User: What is the target?

Expert: It is molybdopterin molybdotransferase from psyllids, possibly just one domain of it.

User: These are my starting sequences. Where is the binding site?

Target: MVNSSMTFAVLTVSDRCYRKETEDKSGPELIQLLKKHFPDAHILQTCVPDEIEEIQDKISYWVDHNGVNLILTTGGTGMSPRDVTPEAMEHLVDRRLPCLEHIIQSEGLKVTPLAMLSRPTCGIRKKTLILNFPGSAKAVKENFAAISSYLPTMLKSVQSMK

Minibinder, 67 residues: GKEEMKKVIREALKIYYDANGIKLSDEKLKSAADRFYDILANWPKDDKEAEEVEKELEKLIKEVENE

The predicted pose of the binder on its target:
Amino acid sequence: MVNSSMTFAVLTVSDRCYRKETEDKSGPELIQLLKKHFPDAHILQTCVPDEIEEIQDKISYWVDHNGVNLILTTGGTGMSPRDVTPEAMEHLVDRRLPCLEHIIQSEGLKVTPLAMLSRPTCGIRKKTLILNFPGSAKAVKENFAAISSYLPTMLKSVQSMK
Amino acid sequence: GKEEMKKVIREALKIYYDANGIKLSDEKLKSAADRFYDILANWPKDDKEAEEVEKELEKLIKEVENE
């Protein structure tokens, strides 16, 4: 009897994509992956610059006004001074999911040592699961694959919290 | 600190090479980690783009595999 009519959101965090200086390839990849695994889901999408306030405003809007079940972000998880997506999460989420962050990290390290430069942050705000991914199409495929089998169970668990 | 960062890099490299069936001696692993650290430590001062740094690190990873 579980309703598969969920709403998801994909947020690309990138100064260059926001200013239309480059094509966003990671956001569309995440949308394809979500549609493959959840064909009946409604998917919202936008791009924001690498600014803490912009990231927080968009995520909180989706959580508070659209009641989205899942937000996947891509970009801003590296070590550059402009990479602030993990910092944006600090006061945004009610709870961190450190074991899920560890799974993403450990599976990524098996594929490339460069995964150590990524700071994936996973958390829950109200009844929304929020996962941060790196900004490349390749990296989002790898990170999604690491956790995709857990998503249905996690989404059900988060939905049934009261 | 510098030594703590090198230790983290060494551990990450070990995970990667072990997962890919490449056994490195402790000495080679330490040397690779030192070289990896040097690239990262010079990044802010060299004003390089992240893509350039990633290419340098990928080249290092491949060189270590073939040494």

Expert: The site centres on target L109 to L117, a largely helical, hydrophobic stretch. It also takes in the target's M79 to D83 loop and its charged D15, R16 and D50. All structures and outcomes here come from prediction, and no affinity is measured.

User: What does Y16->V + A19->F do? In the binder's first helix, Y16 lies against target V111, T112 and P113, and A19 against target K110.

Expert: Predicted affinity falls sharply, and the binder cannot be placed reliably. Valine probably covers less surface than the aromatic ring, while phenylalanine may crowd alanine's spot.

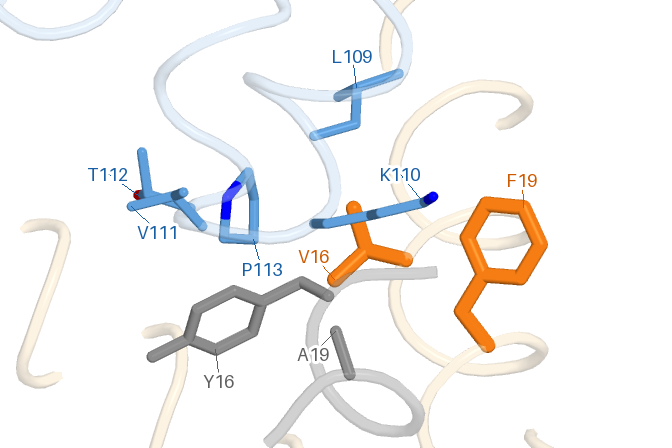
Y16->V + A19->F beside target L109 to P113, with old side chains gray, new ones orange and target residues blue. Throughout, dashed lines are the polar contacts of just the one model drawn; a bond that most other predictions lack is treated as absent in the text.

User: Next is L13->Q + N20->Y + L57->I. L13 touches target P113, N20 hydrogen-bonds to the backbone of target K110, and L57, in helix three, meets target L114.

Expert: This is a far poorer predicted binder, with no trustworthy pose. Losing a nonpolar contact or the backbone hydrogen bond could each explain it.

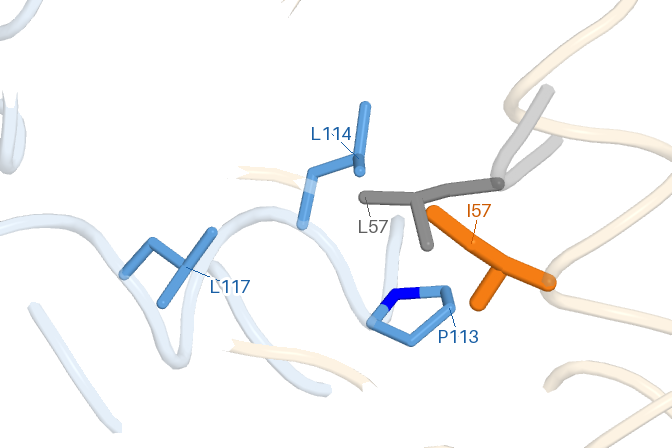
L57->I near target P113, L114 and L117.

User: And I15->V + N20->D? I15 rests on target L109, and N20 has that backbone bond.

Expert: The modelled interaction gets weaker and the pose is uncertain. Valine has less reach, and aspartate cannot donate a hydrogen bond as asparagine can, so either may contribute.

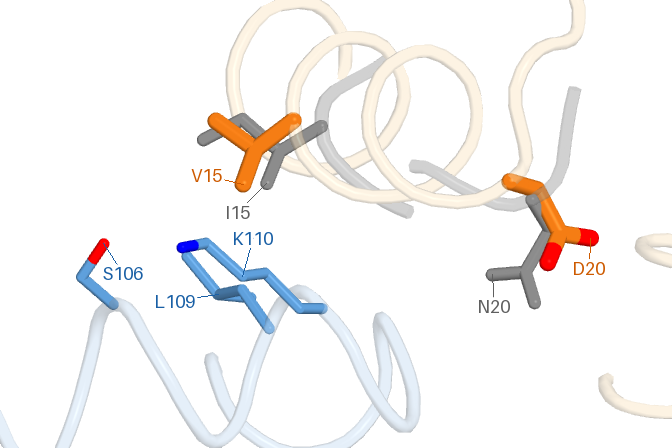
I15->V + N20->D near target S106, L109 and K110.

User: What about L40->M + E58->K? L40, in helix two, contacts target L117, and E58, in helix three, contacts target L114.

Expert: The pair is predicted to be harmless, with no real gain, so the parent sequence stays. Both contacts persist, and binder I15 also reaches target K110. Position 58 may touch leucine through its carbon chain, which would explain why a charge reversal is tolerated.

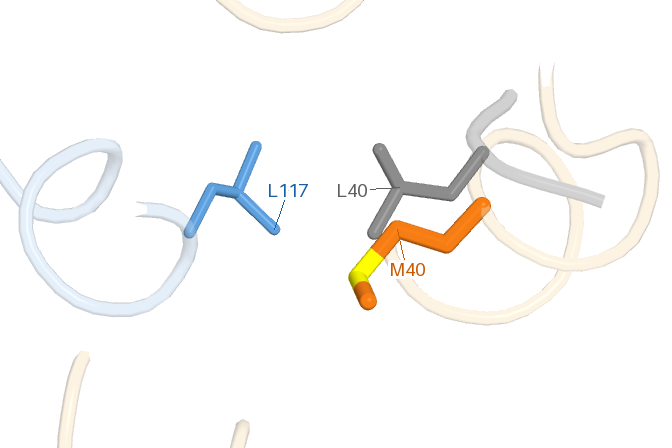
L40->M beside target L117.

User: The next round is I9->A + D47->Q. I9 sits against target M116, while D47, in helix three, has no lasting target contact.

Expert: Predicted affinity rises, and this becomes the parent sequence. A9 still meets target M116, while Q47 contacts target R82 and hydrogen-bonds to target D83. A neutral donor plausibly suits this aspartate-rich patch better than another negative charge, though A9 may share the credit.

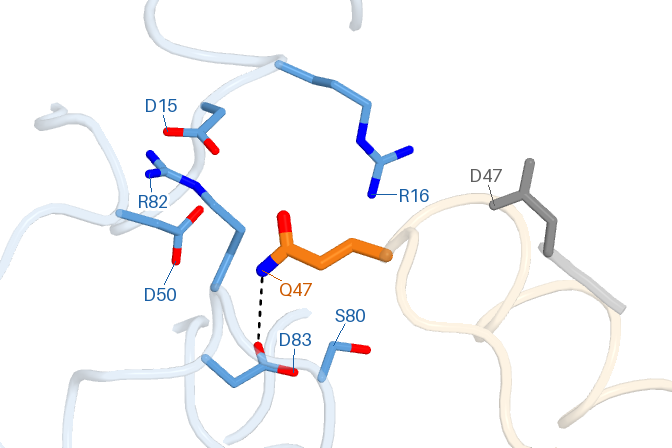
D47->Q near target D50, R82 and D83, with the old binder laid onto the new pose.

User: How does V8->W + E51->W fare? V8 touches target M116, and E51, in helix three, forms a salt bridge with target R16.

Expert: The modelled interaction gets much weaker. W8 only grazes target M116, and W51 finds no steady partner. Binder W43, K45 and Q47 also lose contacts with target L117, P81 and R82, respectively. The missing salt bridge and the added bulk are both plausible causes.

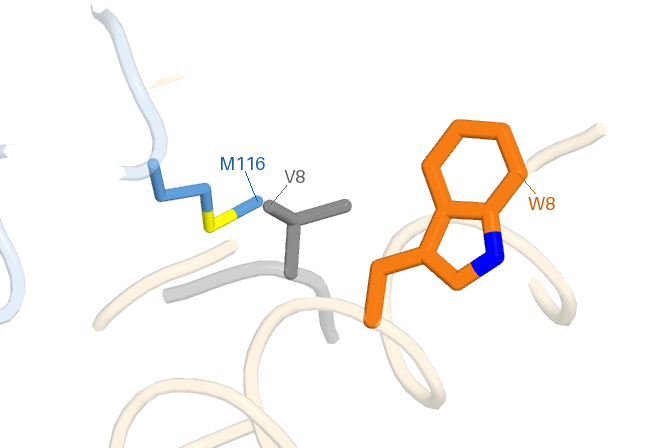
V8->W beside target M116.

User: Consider V8->A + L24->K + A41->K. V8 contacts target M116, but L24, in a loop, and A41, in helix two, have no steady target contacts.

Expert: This is a much better predicted binder and the new parent sequence. A8 only brushes target M116, and neither lysine engages the target. Binder I61 gains target L114, while Q47 loses target R82. These contacts do not explain so large a gain.

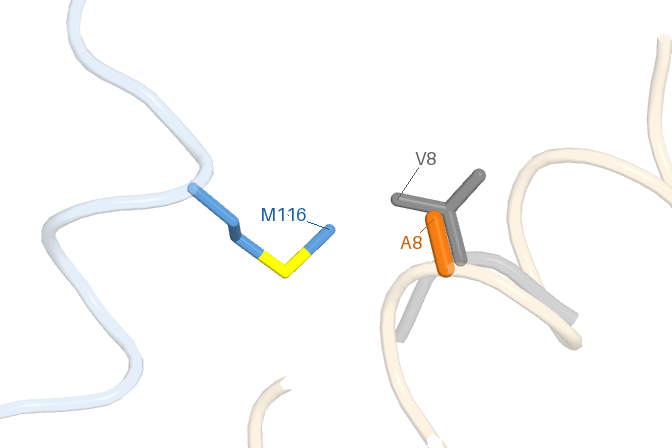
V8->A beside target M116.

User: What follows from A8->I + K45->V + D46->N? A8 brushes target M116. In the loop before helix three, K45 lies on target P81 and D46 skims target S80.

Expert: Together they are predicted to be harmful. I8 makes fuller contact with target M116, but V45 only grazes target S80 and P81, and N46 stays marginal. Lysine's long chain may cover the proline better than valine can.

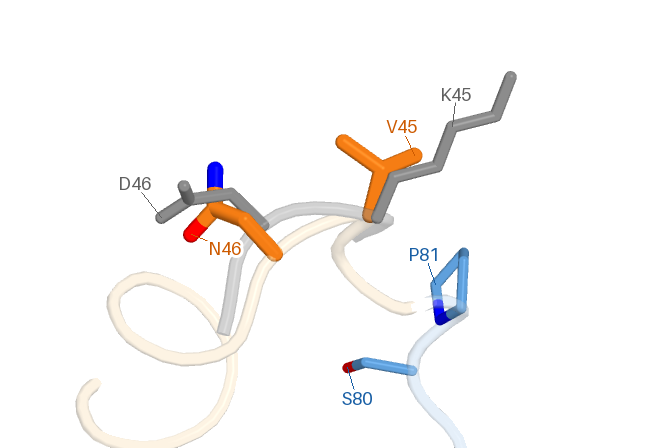
K45->V + D46->N near target S80 and P81.

User: And L13->E + Q47->E + E51->L? The old residues contact target P113, hydrogen-bond to target D83 and pair with target R16, respectively.

Expert: Predicted affinity falls steeply. E13 still meets target P113, but the hydrogen bond and salt bridge disappear, and E47 only skims target R16. Charge on a nonpolar contact, an acid near target aspartates and the lost ion pair could all contribute.

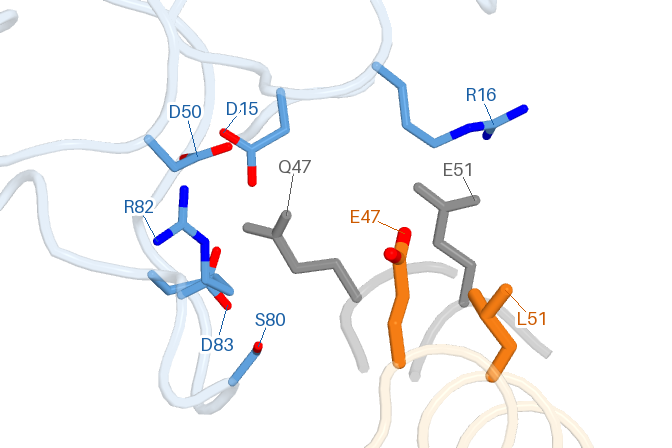
Q47->E + E51->L near target R16, D50 and D83.

User: Next comes A12->Q + Y16->N + E58->R. A12, in helix one, sits against target P113 and M116. Y16 covers target V111 to P113, and E58 meets target L114.

Expert: The result is a far poorer predicted binder. Q12 trades target P113 for L109, and R58 keeps its contact. N16 hydrogen-bonds to the backbone of target L109 and keeps P113, but leaves V111 and T112. The new bond apparently cannot offset the disturbed packing.

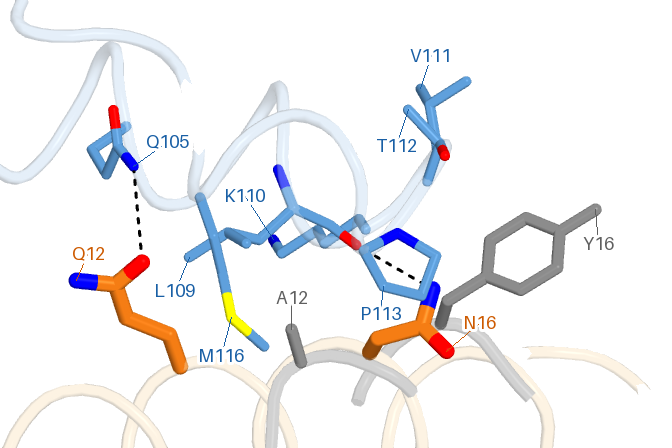
Y16->N + A12->Q near target L109 to P113 and M116.

User: What about L13->P + A50->V? L13 contacts target P113, and binder A50, in helix three, grazes target S80.

Expert: The modelled interaction weakens greatly. P13 makes little contact with target P113, V50 adds nothing evident, and binder Q47 loses its bond to target D83. Proline lacks a backbone NH and probably distorts helix one.

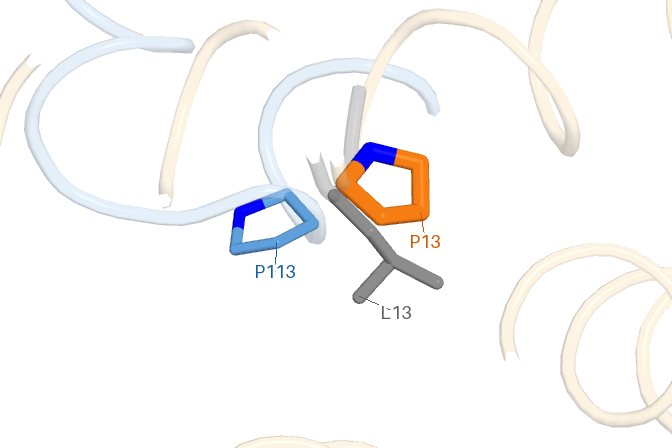
Binder L13->P beside target P113.

User: How about A12->M + W43->M? A12 nestles against target P113 and M116, and W43, in the loop, touches target M79 and L117.

Expert: These substitutions are predicted to be very harmful, and no dependable pose emerges. Methionine may be too large for position 12, yet too slender to replace tryptophan's broad ring.

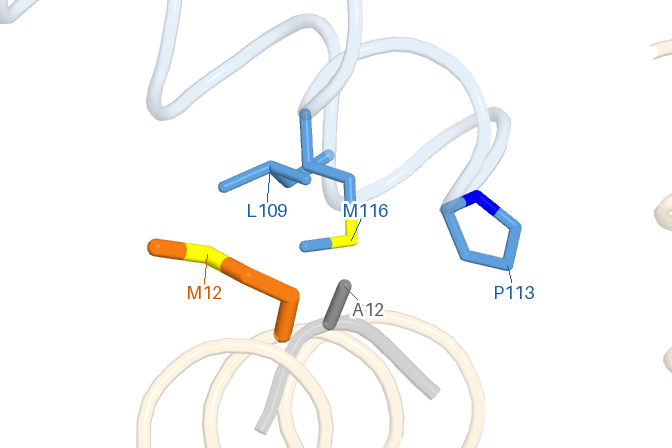
A12->M near target L109, P113 and M116.

User: This round is I15->K + Y16->F + Q47->N. I15 touches target L109 and K110, Y16 spans target V111 to P113, and Q47 bonds to target D83.

Expert: Predicted affinity falls a long way. K15 and F16 keep the old contacts, and K15 adds a hydrogen bond to target S106. N47 bonds to target S80 instead of D83 and touches R82, while binder K45 leaves target P81. The contacts give no clear cause, though lysine may be unwelcome beside target K110.

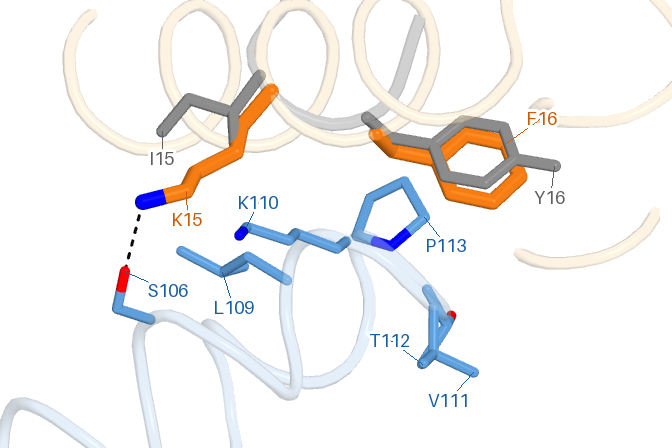
Y16->F + I15->K near target S106 and L109 to P113.

User: And A12->I + Y16->V, where alanine meets target P113 and M116, and tyrosine covers target V111 to P113?

Expert: The binder is predicted to be much poorer, and its placement is unreliable. Both new residues branch near the backbone and favor helices less than alanine does. Crowding at 12 and lost coverage at 16 are also plausible.

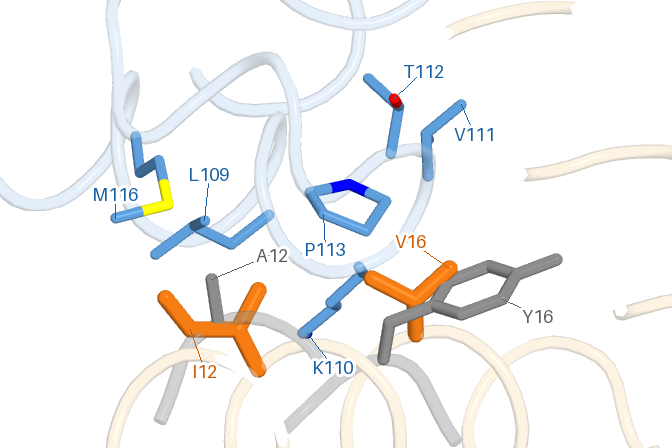
Y16->V + A12->I near target L109 to P113 and M116.

User: What does L40->I + D46->S give? L40 contacts target L117, and D46 skims target S80.

Expert: The modelled interaction gets stronger, so both substitutions enter the parent sequence. Their own contacts are unchanged, but binder W43 now hydrogen-bonds to target S80, and Q47 to target D50. Binder E54 gains target L114 as I61 loses it, and F36 leaves target P113. Removing a negative charge may help the loop settle near the target's aspartates, though isoleucine could also contribute.

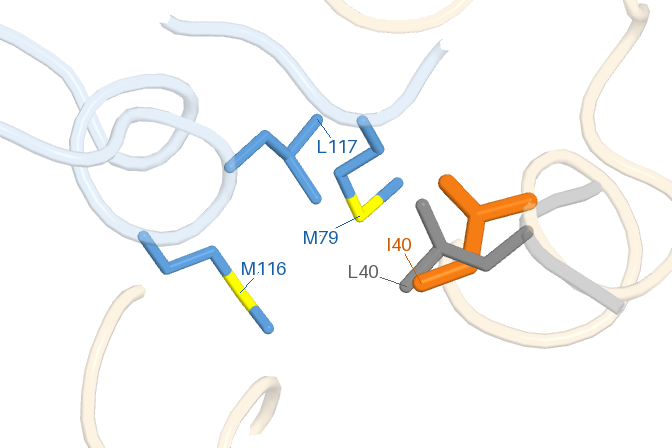
L40->I near target M79, M116 and L117.

User: What about A12->K + F36->L + I61->F? A12 touches target P113 and M116, F36 in helix two meets target M116, and I61 in helix three meets target P113.

Expert: Predicted affinity falls heavily. K12 trades target P113 for L109, L36 keeps target M116, and F61 adds target L114. However, binder A9, I15 and I40 lose target M116, K110 and L117, respectively. The larger side chains at 12 and 61 may push the helices out of position.

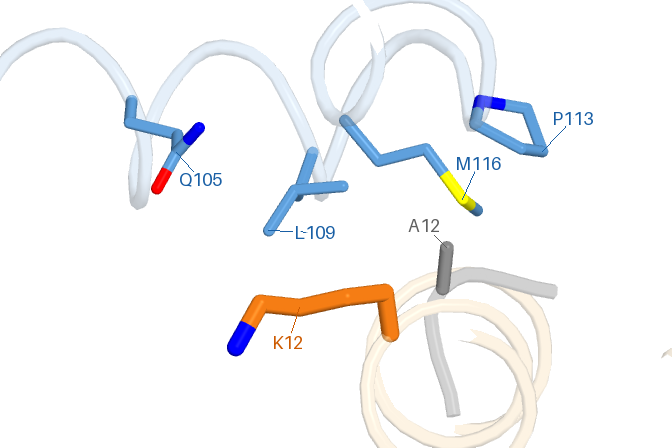
A12->K near target Q105, L109, P113 and M116.

User: Which design comes out best?

Expert: The one carrying V8->A + I9->A + L24->K + L40->I + A41->K + D46->S + D47->Q. It is a far better predicted binder than the start, with a confidently modelled interface.

Its sequence is: GKEEMKKAAREALKIYYDANGIKKSDEKLKSAADRFYDIIKNWPKSQKEAEEVEKELEKLIKEVENE

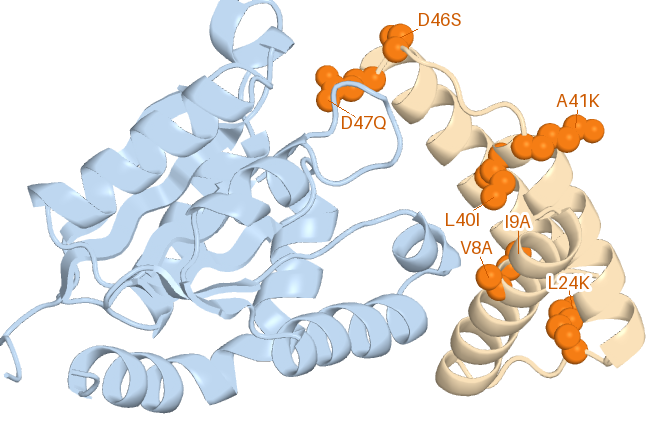
The final complex, with the target pale blue, the binder pale orange and side chains that differ from the start as orange spheres.

User: So what does this target want from a binder?

Expert: Every round changes several residues, so single-position preferences are inferences. The predictions favor close nonpolar coverage of target L109 to L117. In helix one, that means small alanines at 8, 9 and 12, aliphatic L13 and I15, tyrosine at 16, and N20 for the backbone hydrogen bond. Binder F36, I40, W43, L57 and I61 complete the hydrophobic face.

At the polar edge, they favor binder K45 along target P81, a neutral glutamine at 47 bonding to target D50 and D83, and an acid at 51 opposite target R16. They weigh against enlarging position 12, putting polar residues or proline at 13, replacing Y16 or N20, giving up the salt bridge, and placing negative charge at 47.